Interviewer: What kind of surface does this minibinder cover on its target, a hydrogenase maturation protease from a Caldilineaceae bacterium?

The target sequence: MLLLIAYGNSLRRDDGAGLVLAEQLAGLWQEEGVAIRHLALQQLAPELALEISSSEVAKVLFVDTACSDKEHVTLHPLTSQESGRILGHQLTPESLLLYAQQLYGRCPPAWLLTIPGSDFGFGEGFSATTAKYLREASTNAWQLYRQLEGL

The starting binder: GEDDEDEEERKERIELILELMDKLIERLENGEIDPKIIEDLFEEFKEFYDRQLKRFLERGGENKELLKEFKKLFKRLRKKMEKQ

In silico complex, binder last:
């Protein structure tokens, strides 16, 4: 099973784009028979380490908006061996992988998918550029899935 | 929205956090965990408690018993950390 964890604040414009991207990808992949547990969150939380460590989870995909010069979504492999140090006590995907490994002895393969954002003001709706990247990512949903599978 | 569905989800999250705290306490007792991870998680639990207590004081709530259990486990965890 793929554990799909999207996070962001939907009241901060582009900061909610990862939530929409994950929902679109989950829908497309589930229609083709991919087993997915989909979590949509305002922010990461430490109890996700239990979900990540579950024996039913074969892979983890985190989805977030990033301030980036990229003109497309980007898929990054993650490890639990990177520094899990929390600057200002904020959780990161790497922190959660480290907690899963250290507390429960299990950390499945994991990736972070980022969508570039440029407008984080209060309100709903996305900037034109972020909306474009959302549409392009949905068009290329199976390309993204093949990357997760190592194809 | 802060409706009944959100309150049930919050209750479930508190229960999961209690389970995580129990696991952390177990690892501390067995000496099987990196102290930096203990400190990181302790701060996360403290921040979570402060937010839930604030919500309880502002709105009242059905989570009073869970917050009481959180406080007990948090004090126990703090005691274990002071011995490290």
């Amino acid at each position: 099973m793929l554990l799909l964890i999207a996070y962001g604040n939907s009241l901060r414009r582009d900061d909610g784009a990862g939530l929409v991207l994950a929902e679109q990808l989950a829908g497309l992949w589930q229609e083709e028979g991919v087993a997915i547990r989909h979590l949509a969150l305002q922010q990461l939380a430490p109890e996700l380490a239990l979900e990540i460590s579950s024996s039913e989870v074969a892979k983890v995909l985190f989805v977030d908006t990033a301030c980036s010069d990229k003109e497309h979504v980007t898929l990054h492999p993650l490890t639990s061996q990177e520094s899990g140090r929390i600057l200002g006590h904020q959780l990161t995907p790497e922190s959660l992988l480290l907690y899963a490994q250290q507390l429960y002895g299990r950390c499945p393969p994991a990736w972070l998918l980022t969508i570039p954002g440029s407008d984080f003001g209060f309100g709903e709706g996305f900037s034109a550029t972020t909306a474009k990247y959302l549409r392009e990512a949905s068009t290329n949903a199976w390309q993204l899935y093949r990357q997760l599978e190592g194809l | 929205g802060e409706d009944d569905e959100d309150e049930e989800e919050r209750k479930e999250r508190i229960e999961l956090i209690l389970e995580l705290m129990d696991k952390l306490i177990e690892r501390l007792e067995n000496g099987e965990i990196d102290p930096k991870i203990i400190e990181d998680l302790f701060e996360e639990f403290k921040e979570f408690y402060d937010r839930q207590l604030k919500r309880f004081l502002e709105r009242g709530g059905e989570n009073k018993e869970l917050l009481k259990e959180f406080k007990k486990l948090f004090k126990r965890l703090r005691k274990k950390m002071e011995k490290q």

Designer: A largely helical patch, with loops alongside. The binder's first helix lies across the target's P46, E47, L50, L103 and Y104, while its second reaches L91, L98, Y99 and Q102. All the structures and outcomes here come from prediction rather than measurement, so real binding may differ.

Interviewer: Each variant is compared with the template, the best design so far. What does E19K do?

Designer: Computed binding is essentially unchanged. Lysine rests against the target's L50 as glutamate does, which suggests that the contact uses the side chain's carbon stem more than its charge. The template keeps E19.

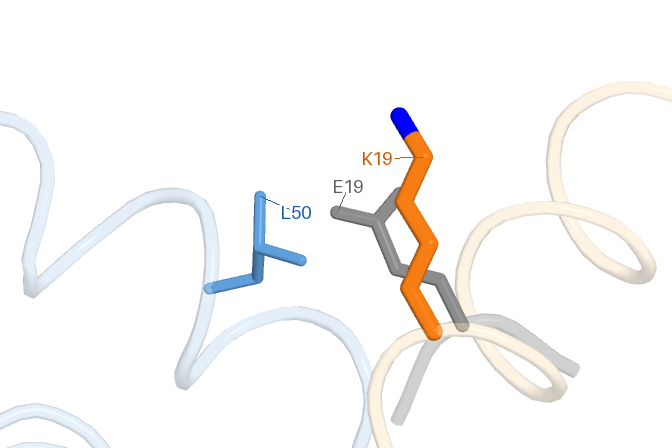
E19K beside the target's L50, with the old side chain gray, the new one orange and target residues blue. Throughout, dashed lines are the polar contacts of just the one model drawn; the discussion ignores those that don't recur across predictions.

Interviewer: And L41F+E43P+E44K, in the second helix?

Designer: That is predicted to destabilize the complex severely, leaving no reliable pose. In the template, L41 meets the target's Y99, E44 meets P46 and L91, and E43 has no steady partner. Proline could disrupt the helix, but added bulk or the reversed charge could also be responsible.

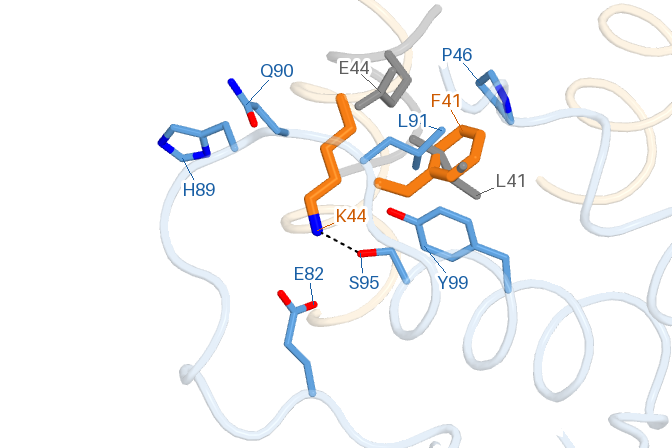
L41F and E44K, with target residues including P46, L91 and Y99.

Interviewer: What about K23L, in the first helix?

Designer: Computed binding goes down sharply. K23 lies against the target's L103 and Y104. Leucine might seem to suit such neighbours, yet the binder no longer settles convincingly, so hydrophobicity alone appears insufficient.

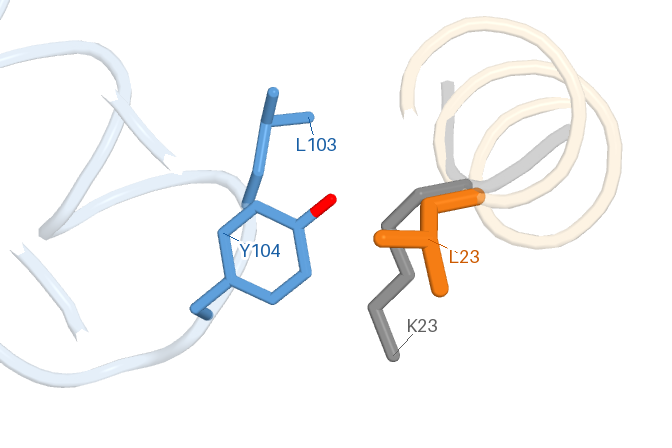
K23L laid onto the template's pose, near the target's L103 and Y104.

Interviewer: How does E19R compare?

Designer: It performs about level with the template in silico and is not kept. Arginine only grazes the target's L50 and Y104, so this position seems tolerant of either charge.

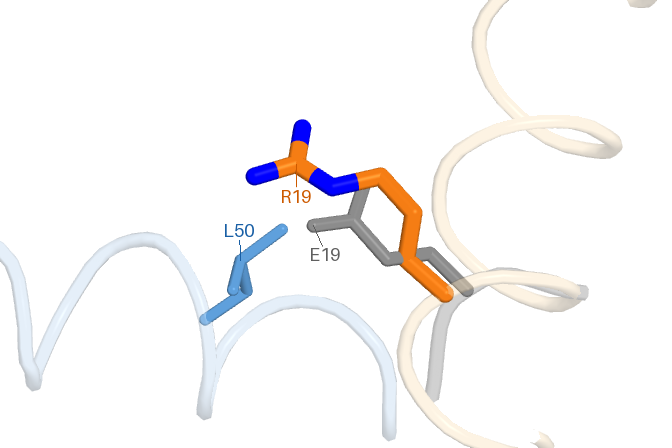
E19R beside the target's L50.

Interviewer: What happens with K23N?

Designer: The predicted effect is strongly negative, with no dependable placement. Asparagine is polar, but short and neutral. Like leucine, it lacks lysine's reach and charge, either of which may matter beside the target's L103 and Y104.

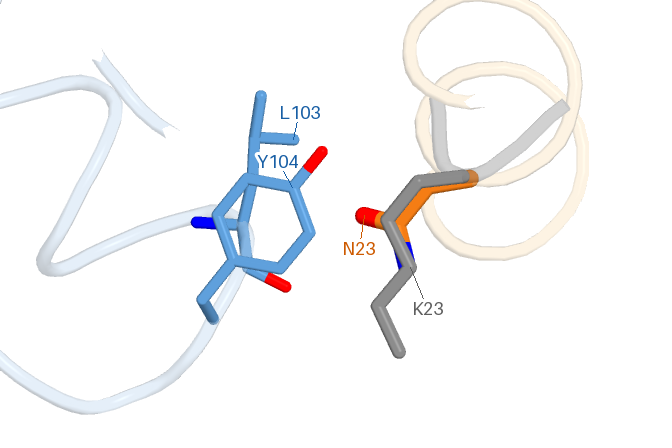
K23N with the target's L103 and Y104.

Interviewer: And R51E, in the second helix?

Designer: It underperforms badly in silico, and the pose becomes uncertain. R51 only brushes the target's Q43, so the contacts don't explain a loss this large.

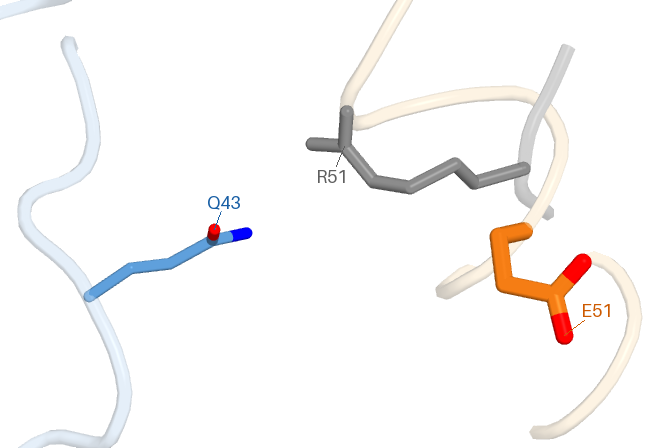
R51E near the target's Q43.

Interviewer: How does L20K+E32Q+L41F fare?

Designer: Computed binding goes down, and the binder shifts. L20 sits among the target's P46, L103 and Y104, whereas lysine meets L50 instead. Q32, in the binder's loop, loses a faint touch on Q102, and F41 reaches P46 and L103 as well as Y99. The binder's L24, I38 and F45 gain contacts, but L16 and K23 lose theirs. Putting a charge into a hydrophobic site is a plausible cause, though it isn't isolated.

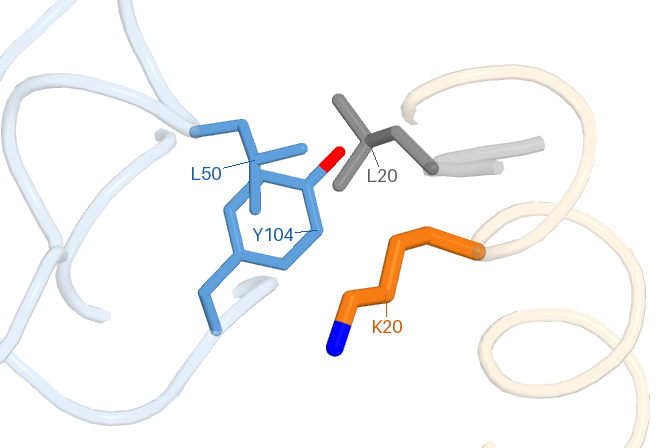
L20K with the target's L50 and Y104, the old binder laid onto the new pose.

Interviewer: What does K23F do?

Designer: It is predicted to destabilize the complex greatly, with no trustworthy pose. An aromatic ring is no substitute for lysine against the target's L103 and Y104. Together with leucine and asparagine, this points to a need for a long, flexible, positively charged side chain.

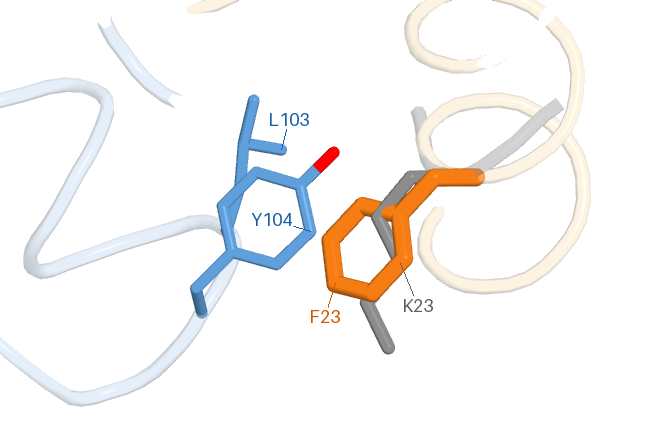
K23F laid onto the template's pose, beside the target's L103 and Y104.

Interviewer: And I37Y?

Designer: The predicted effect is heavily negative, and the binder finds no clear placement. I37, in the second helix, nestles against the target's L98, Y99 and Q102. Tyrosine may be too large or too polar for that spot.

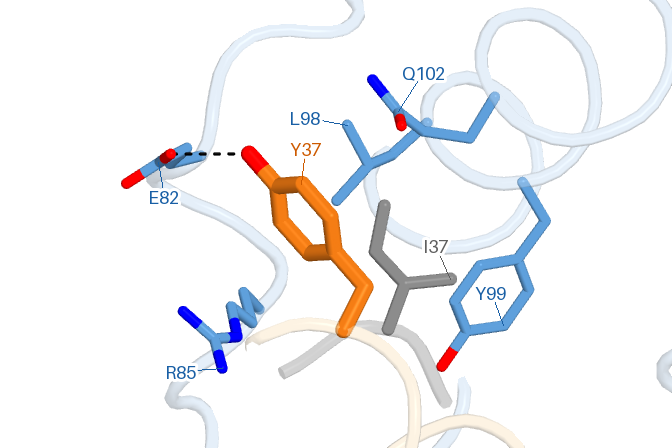
I37Y with target residues including L98, Y99 and Q102.

Interviewer: What comes of R27Q+I33L+D40M?

Designer: It underperforms in silico. The binder's R27 hydrogen-bonds to the backbone of the target's L103, while glutamine hardly reaches that residue. L33 keeps L103 and adds Q102, M40 trades I86 for R85 and Y99, and L41 picks up L103. The lost hydrogen bond may outweigh the extra packing, but these changes can't be judged separately.

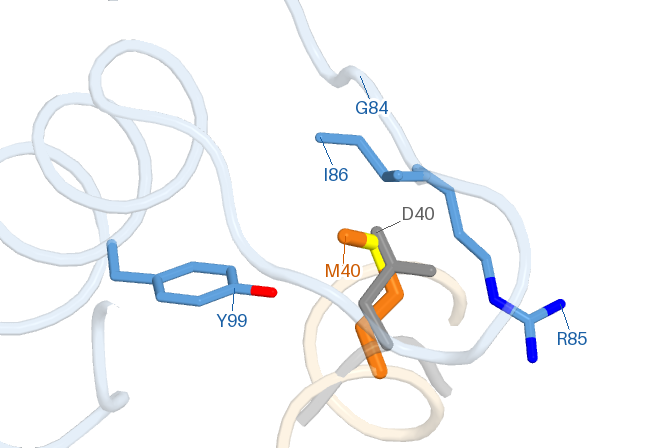
D40M with the target's G84, R85, I86 and Y99.

Interviewer: What about D40E?

Designer: Computed binding goes up, and this becomes the template. Aspartate touches the target's I86. Glutamate, one carbon longer, lies against R85, L87 and Y99 and hydrogen-bonds to Y99. The charge is the same, so extra reach probably accounts for the gain.

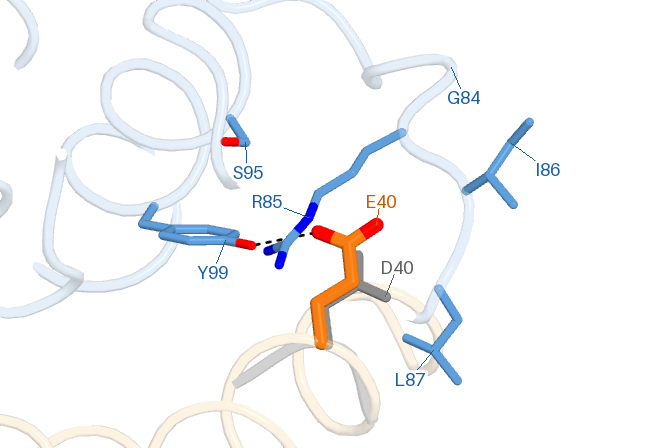
D40E with target residues including R85, I86, L87 and Y99.

Interviewer: How does I37K do?

Designer: It is predicted to destabilize the complex drastically, and no credible pose remains. Lysine brings length and charge to the site formed by the target's L98, Y99 and Q102. Taken with tyrosine, that suggests the site prefers something compact and nonpolar.

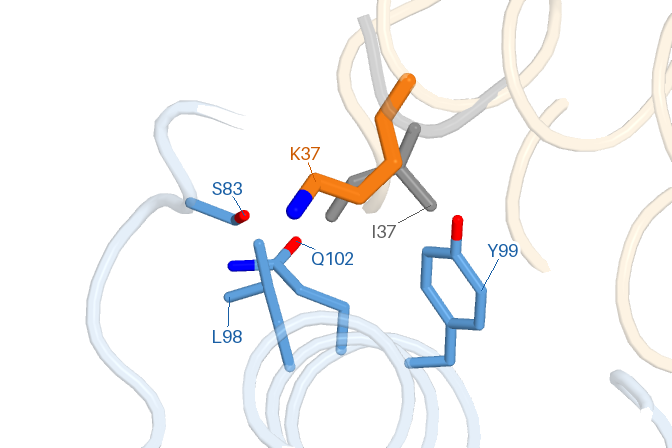
I37K laid onto the template's pose, with the target's S83, L98, Y99 and Q102.

Interviewer: And L16M, in the first helix?

Designer: It outperforms the template in silico and is carried forward alongside E40. Methionine keeps leucine's contacts with the target's E47 and L50 and extends to E51. Its longer, unbranched chain may lie more easily along the carbon stems of those glutamates.

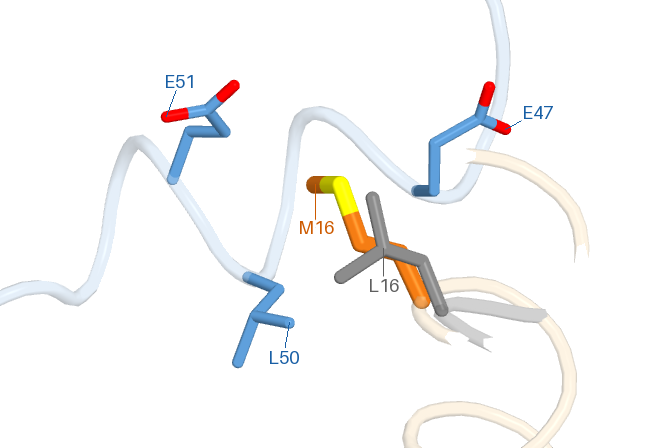
L16M with the target's E47, L50 and E51.

Interviewer: What is the effect of E40R?

Designer: Computed binding falls steeply. In this template, E40 hydrogen-bonds to the target's S83 and Y99 and rests against R85. Arginine merely skims S95 and Y99. The binder's I33 loses L103, and its E44 exchanges P46 and R85 for Y99, while F45 and F48 find new contacts. Losing the hydrogen bonds and placing a positive charge near R85 probably both hurt.

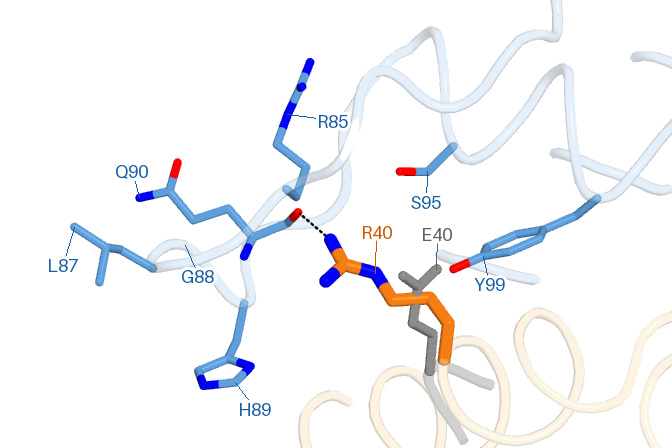
E40R with target residues including R85, S95 and Y99.

Interviewer: And M16R+I17H+E19F?

Designer: The predicted effect is very negative, with no well-defined pose. These neighbours cover the target's E47, L50 and E51. Arginine might be expected to suit the glutamates, but the variant replaces the nonpolar side chains at both 16 and 17 and adds a ring at 19. Which matters most is unclear.

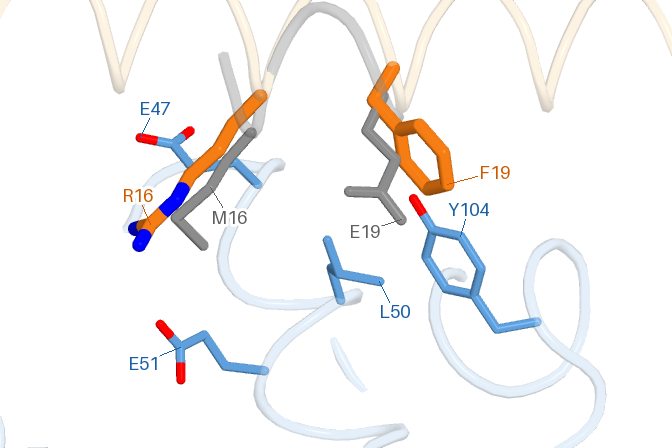
M16R and E19F with the target's E47, L50, E51 and Y104.

Interviewer: How does L20F+E32L+E44Y turn out?

Designer: It underperforms by a wide margin in silico. F20 keeps leucine's partners and adds the target's E47, while L32 still only grazes Q102. Y44 keeps P46 and gains L87, but gives up L91 and glutamate's salt bridge with R85. Although L41 gains P46, E40 loses its hydrogen bonds and M16 leaves L50. The lost polar interactions may explain the drop, though no single change can be blamed.

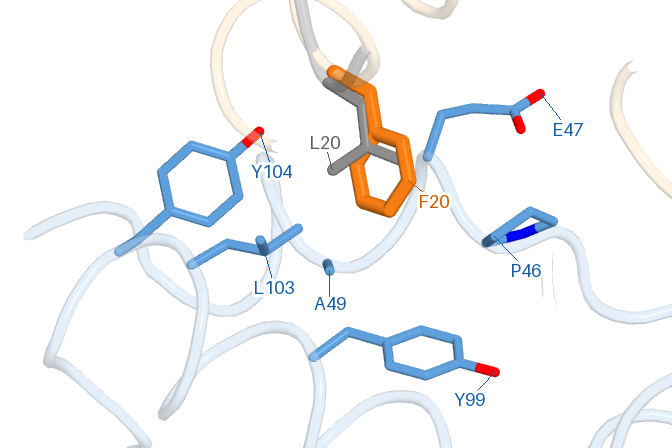
L20F with target residues including P46, E47, L103 and Y104.

Interviewer: What about E19K+K23R+I37V?

Designer: It is predicted to stabilize the complex and becomes the template. K19 stays on the target's L50. R23 preserves lysine's length, charge and packing, and adds a hydrogen bond to the backbone of L103. The binder's R27 moves its own bond from there to the backbone of Q102. The smaller V37 retains L98, Y99 and Q102, while L41 gains L103 and I33 loses it. E19K alone makes no real difference in the earlier template, so the gain may come from R23, V37 or the combination.

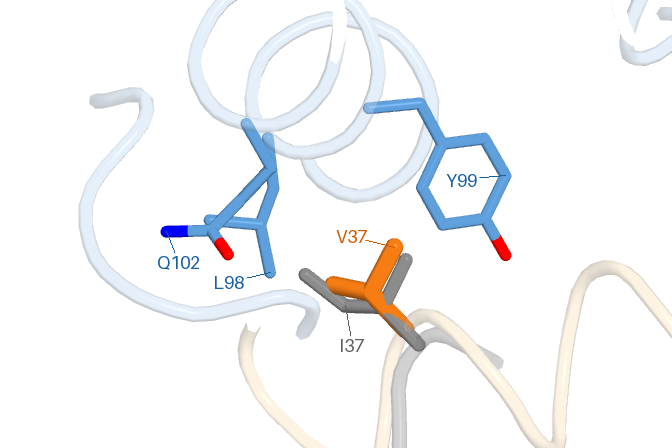
I37V with the target's L98, Y99 and Q102.

Interviewer: Which design is best overall?

Designer: That one, with L16M+E19K+K23R+I37V+D40E relative to the start. It far outperforms the starting binder in silico, and its interface is predicted with confidence.

Its sequence: GEDDEDEEERKERIEMILKLMDRLIERLENGEIDPKVIEELFEEFKEFYDRQLKRFLERGGENKELLKEFKKLFKRLRKKMEKQ

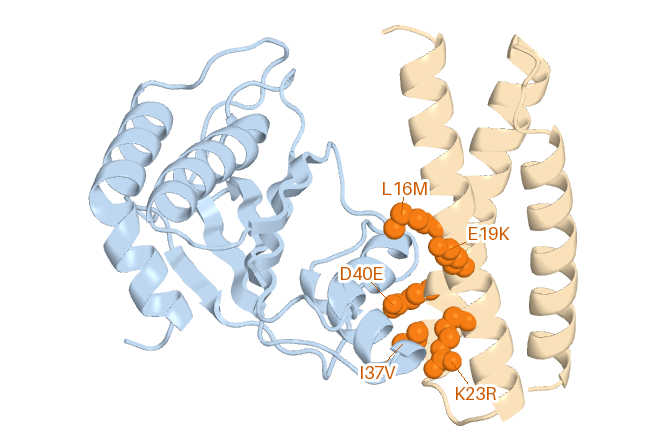
The final complex, with the target pale blue, the binder pale orange and the side chains that differ from the start as orange spheres.

Interviewer: So what does this target want from a binder?

Designer: The predictions favor a hydrophobic centre with long polar side chains around it. The binder's L20 and L41 cover the target's P46, Y99, L103 and Y104, and position 37 suits a compact valine or isoleucine. Position 23 wants arginine or lysine, with R23 and R27 bonding to the backbone at L103 and Q102. Glutamates at 40 and 44 suit the region around the target's R85, with E40 also bonding to S83 and Y99. At the acidic edge, R13 pairs with the target's E47 and methionine is favored at 16, while 19 accepts either charge.

The predictions argue against leucine, asparagine or phenylalanine at 23, tyrosine or lysine at 37, arginine at 40 and glutamate at 51. Replacing L20, R27 or E44, or putting proline in the second helix, also looks risky, though that evidence comes only from combined changes.